# Interface mutations in a minibinder against an integrase-like protein

The target, an integrase-like protein from Serpentinicella alkaliphila, or possibly one domain of it: MSQLLEKMKMDLTLNEYSPNTQKTYLDNVSHLSKHFAKPPGLLTEDDIRDYLFHSITVRKLSSSFVNTAYSAIKFFFETTLGRDWNM

The starting design, an 84-residue minibinder: SLEQIEIKKFLVKLAKLVLEISKDMYPTVKKMLKNMDDDDDKKERKALEKEASDIEDFINFMKQELISLQDELEELEAEEAASQ

Predicted starting complex, target first:
Amino acid sequence: MSQLLEKMKMDLTLNEYSPNTQKTYLDNVSHLSKHFAKPPGLLTEDDIRDYLFHSITVRKLSSSFVNTAYSAIKFFFETTLGRDWNM
Amino acid sequence: SLEQIEIKKFLVKLAKLVLEISKDMYPTVKKMLKNMDDDDDKKERKALEKEASDIEDFINFMKQELISLQDELEELEAEEAASQ
């Protein structure tokens, strides 16, 4: 697990997310990062567009997946990346 | 800060993308429901009805989320300008 994903896990714990939610969010960002072979901090709008398109068309995932992916990505950027940038 | 502004700009773009995707999914599911036979699997019909309802709710949520993100971005930009 990358240093940013370890920080994300710590942030999720500090914000009192359940273990299931933590796993779901971390899996989402990890899968997104691995899909593009990029650190999560370097992901772009185009990367996320391609990821969501792939998830819907190939994995046949639902609106529930899109909702969860949005929540996970928002948390990562606002909390985990925002904390690093504010240090 | 400038970093918070860039993160918020990214989230505005993400929310717009997610909203567009959700708006594209909704008519597809509604068409599938309209075309289903009454004798089709009741579990499948109920699942599609739930999916349509969930998409509609999520579209409404994302419309409000986008407004909130844009307001937050404006506030961050105003704070940054005032600090110069």

The site is largely helical, with hydrophobic residues flanked by polar and charged ones. Binder helix 1 lays I7, F10, L14, L17 and I21 across a surface that includes target I48, L52, Y70 and F77. Helix 2 meets target S63, V66, N67, Y70 and K74. All structures and changes in binding are predicted computationally, not measured. Each mutant is built on and compared with the running best, initially the starting design.

## 1. E51V

E51V is strongly disfavored by the calculation. On helix 2, binder E51 hydrogen bonds to the backbone and side chain of target S63, which a valine side chain cannot do. The mutant cannot be placed reliably on the target, so the cause remains uncertain.

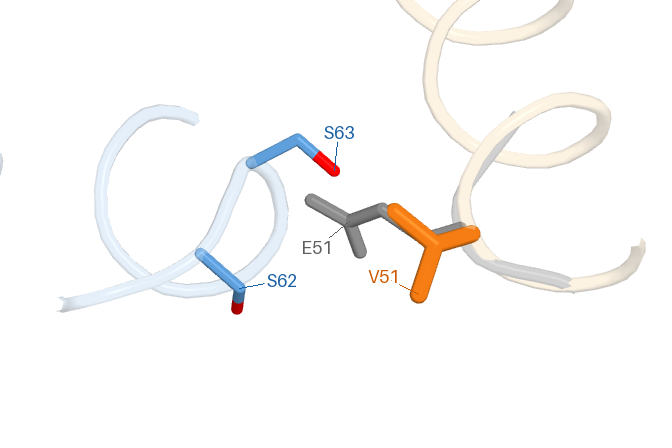
E51V laid onto the earlier design's pose, with the old side chain in gray, the new one in orange and target S62 and S63 in blue. Only one of the repeated predictions is pictured each time, with dashes for its possible hydrogen bonds; the text goes by what most predictions agree on, which may be fewer bonds.

## 2. Q4H/E51I

Q4H/E51I is predicted to bind much worse. On helix 1, H4 replaces a glancing contact with target N86 by a hydrogen bond to the G82 backbone, while I51 only grazes target S63. The penalty may again arise from a branched, nonpolar residue at 51, but the pair does not isolate it.

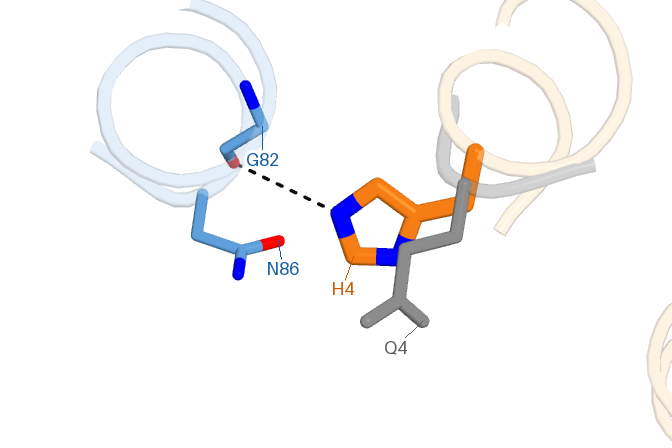
Q4H with target G82 and N86.

## 3. E65R

E65R is computed to be highly unfavorable. Binder E65, on helix 2, rests against target Y70, hydrogen bonds to it and forms a salt bridge with K74. Arginine would bring a positive charge toward that lysine, a plausible cause, although the mutant yields no dependable model of the complex.

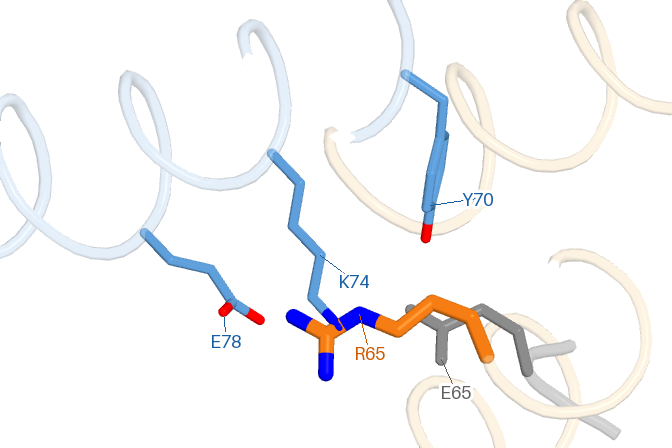
E65R laid onto the earlier design's pose, with target Y70, K74 and E78.

## 4. I7V/M25F

The calculation heavily disfavors I7V/M25F. The shorter V7 keeps target F77 and W85 but loses L81. Farther along helix 1, F25 finds no stable partner, whereas methionine lies against target S62 and S63. Either loss could contribute, and a new salt bridge from binder K13 to target E45 evidently does not compensate.

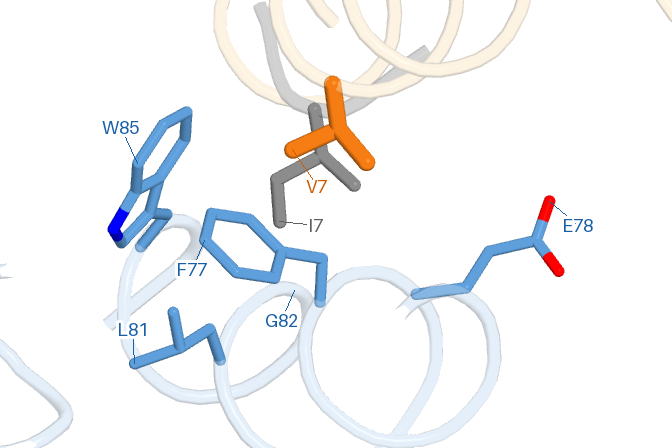
I7V with target F77, E78, L81, G82 and W85.

## 5. E51A/E65D

E51A/E65D is predicted to bind worse. A51 gives up the hydrogen bonds to target S63. D65 preserves the hydrogen bond to target Y70 and the salt bridge to K74, but no longer packs against the tyrosine. The penalty is smaller than for E51V, suggesting that lost S63 bonds do not wholly explain that earlier result.

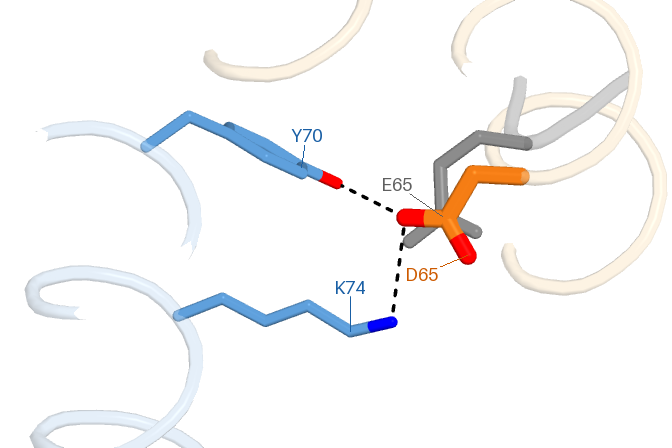
E65D with target Y70 and K74.

## 6. D54N/F58L

D54N/F58L is favored by the calculation and becomes the running best. On helix 2, L58 retains target V66 and N67 and adds S63, while N54, like the aspartate, only brushes S63. Binder F61 now reaches target Y70, and binder M25 reaches I56. A smaller side chain at 58 may let the helices settle differently, though removing the charge at 54 could also matter.

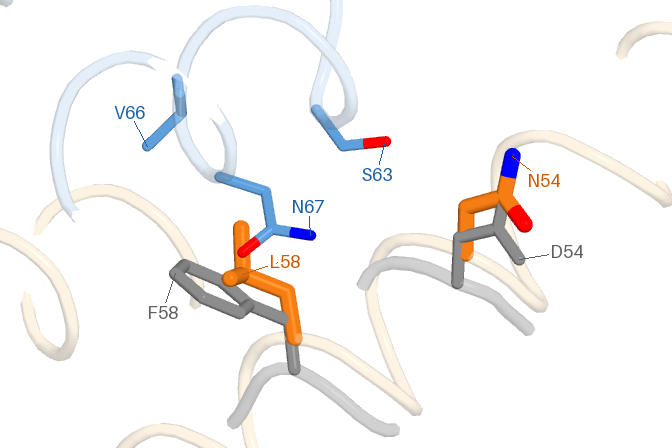
D54N and F58L with target S63, V66 and N67.

## 7. E3H/E51Y

E3H/E51Y is predicted to bind better, and both mutations are carried forward. E3 has no persistent contact in the running best, whereas H3, early in helix 1, hydrogen bonds to the target L81 backbone and lies against G82. Y51 trades the bonds to target S63 for a hydrogen bond to the I56 backbone and packing against K60. Each new side chain combines a ring with a polar group, which may suit these spots where target backbone is exposed, but their contributions cannot be separated.

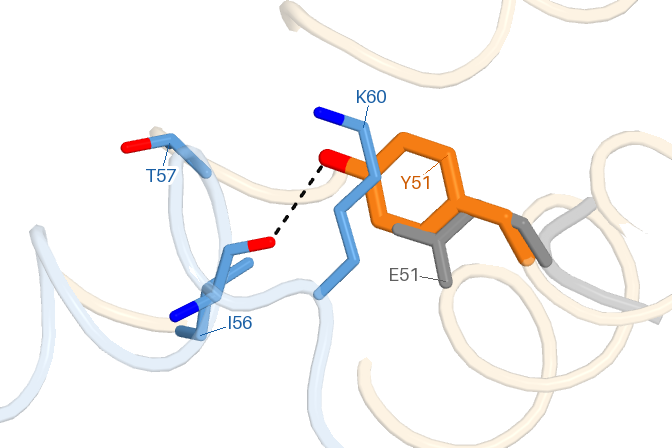
E51Y with target I56, T57 and K60, the old binder laid onto the new pose.

## 8. I7E

I7E is computed to be very unfavorable. The isoleucine packs against target F77 and E78, while glutamate only skims these residues, L81 and G82. Binder H3 also loses its hydrogen bond to target L81. A carboxylate is probably a poor match for an aromatic surface beside an acidic residue.

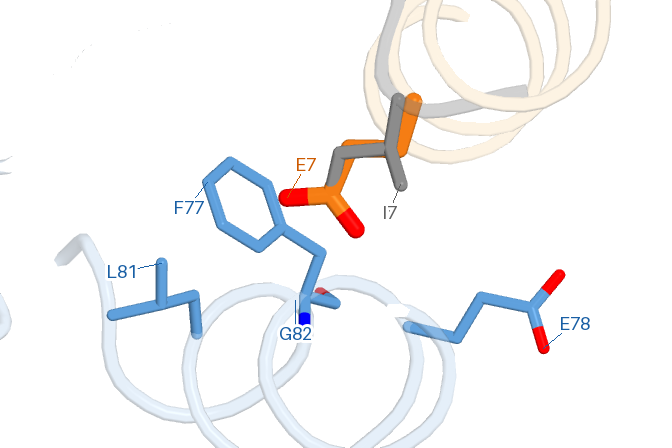
I7E with target F77, E78, L81 and G82.

## 9. F10A/Y51F

Predicted binding is far worse for F10A/Y51F. Alanine removes the helix 1 ring that covers target E45, I48 and F77, and phenylalanine at 51 lacks the hydroxyl needed to bond to the target I56 backbone. Either loss could matter, and no reliable bound arrangement emerges for this mutant.

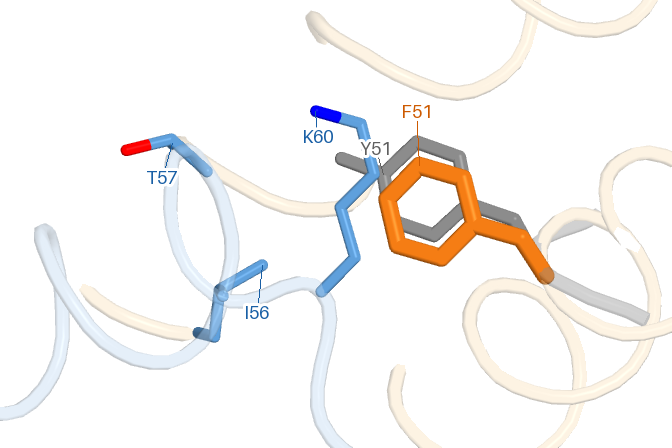
Y51F with target I56, T57 and K60.

## 10. K13R

K13R is computed to be favorable and joins the running best. On helix 1, the lysine makes only marginal contact with target E45, whereas arginine forms a salt bridge with it. Neighboring binder L14 also gains target R49. The longer reach and broad guanidinium group of arginine probably make the charge pair easier to maintain.

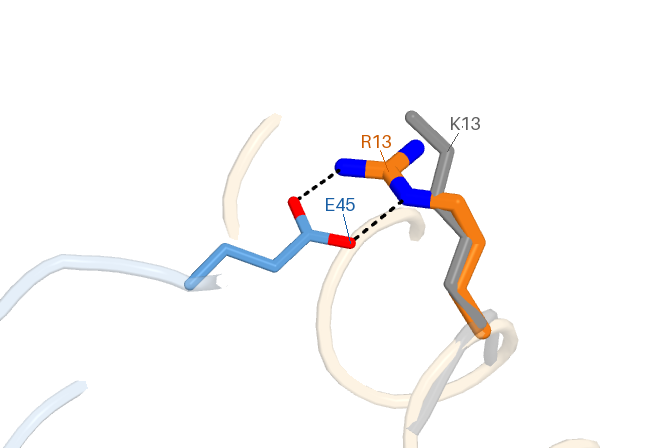
K13R with target E45.

## 11. L14V/M62L

L14V/M62L is strongly disfavored by the calculation. Binder L14 spans target I48, R49, L52 and Y70, but valine reaches only I48. On helix 2, L62 fails to keep the methionine's contact with Y70. Both mutations withdraw packing from the middle of the site, which likely explains their joint cost.

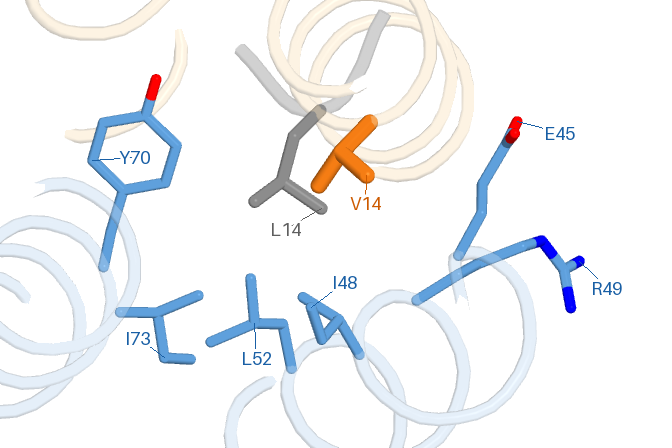
L14V with target E45, I48, R49, L52, Y70 and I73.

## 12. F61Y/L69F

F61Y/L69F is predicted to bind much worse. Y61 keeps the contacts with target N67 and Y70, and F69 packs against Y70 and K74, which leucine only grazes. Between them on helix 2, binder E65 loses its hydrogen bond to Y70. The added bulk may disturb this polar contact, at a cost that extra packing does not repay.

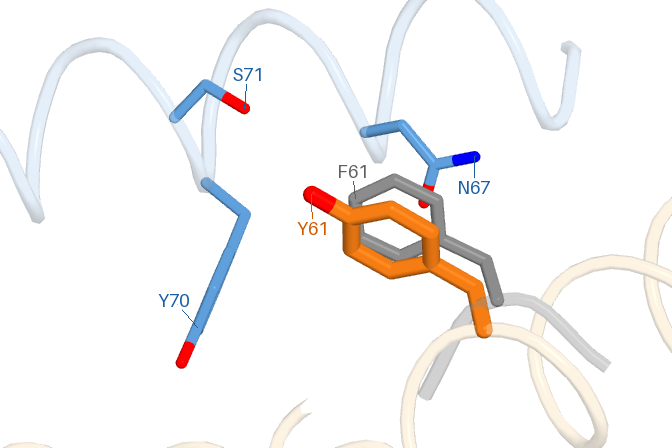
F61Y with target N67, Y70 and S71.

## 13. F10L/Y51L

The calculation sharply disfavors F10L/Y51L. L10 holds target E45 and F77 but misses I48, and L51 keeps neither the I56 hydrogen bond nor the K60 packing. Binder L14 also loses target L52 and Y70. Hydrophobic character alone appears insufficient at one or both mutated positions.

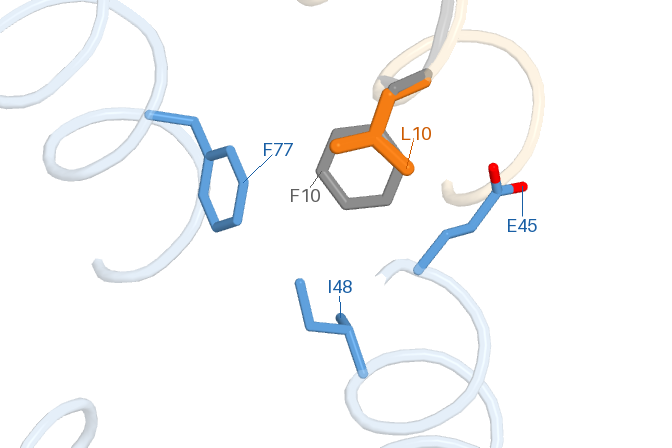
F10L with target E45, I48 and F77.

## 14. Y51K/F61Y

Y51K/F61Y is computed to be highly unfavorable. K51 loses the bond to target I56 and scarcely meets K60, whose like charge may repel it. Y61 retains only a faint contact with target N67. Binder N54, which in the running best now packs against target S62 and hydrogen bonds to S63, loses those interactions too, suggesting a wider loosening of helix 2.

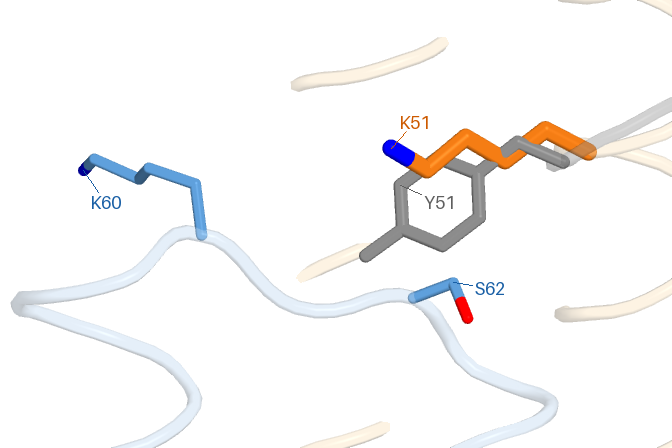
Y51K with target K60 and S62, the old binder laid onto the new pose.

## 15. E65S

Much worse binding is predicted for E65S. Serine has little contact with target Y70 and no salt bridge to K74, and binder D57 loses a hydrogen bond to target S63. As a single mutation, it supports the inference that the reach and charge of glutamate matter here.

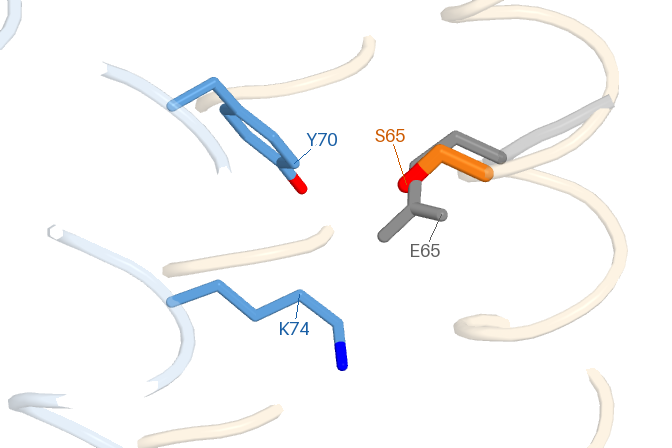
E65S with target Y70 and K74.

## 16. I21V/E65N

I21V/E65N is disfavored by the calculation. V21 preserves the helix 1 contacts with target F53 and I56, but neutral N65 loses the K74 salt bridge and only brushes Y70. Binder N54 also loses its bonds to target S63. New contacts from binder A15 and the L11 backbone to target Y70 may explain why the penalty is milder than for E65S.

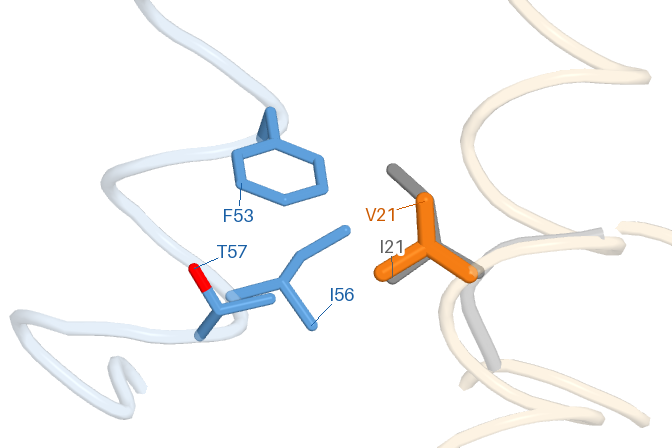
I21V with target F53, I56 and T57.

## Final design and target preferences

The best design overall is mutant 10, which carries E3H/K13R/E51Y/D54N/F58L. It is predicted to bind far better than the starting design, and its interface is modelled with confidence.

Final sequence: SLHQIEIKKFLVRLAKLVLEISKDMYPTVKKMLKNMDDDDDKKERKALEKYASNIEDLINFMKQELISLQDELEELEAEEAASQ

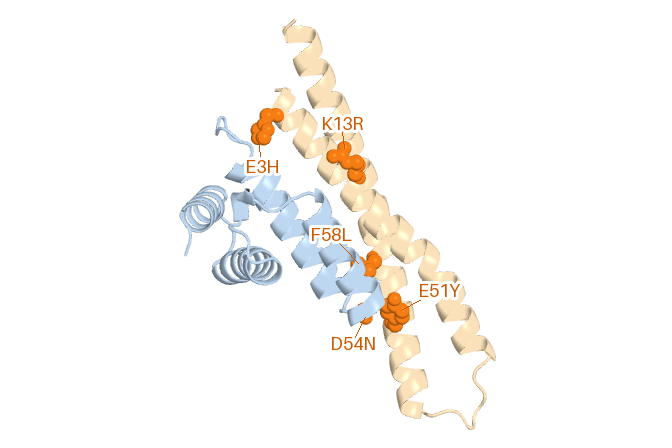
The final complex, with the target in pale blue, the binder in pale orange and side chains that differ from the start as orange spheres.

On binder helix 1, the predictions favor full-sized hydrophobic side chains: I7 against target F77, F10 against I48 and F77, and L14 between I48, L52 and Y70. Complementary charges flank them, with binder R13 paired to target E45 and the untested binder K8 to E78. Single mutations support the choices at 7 and 13, while the evidence at 10 and 14 comes from pairs.

On helix 2, the predictions favor glutamate at 65 to engage target Y70 and K74, with binder F61 and M62 packing on the same tyrosine. N54 and L58 are favored together near target S63. So are H3 and Y51 at opposite ends of the interface, where their polar rings hydrogen bond to the target backbone.

The calculations argue against a negative charge at 7, an aliphatic residue or lysine at 51, and a positive or short neutral residue at 65. With less certainty, because the mutations come in pairs, they also disfavor smaller side chains at 10 and 14 and added bulk at 61 and 69.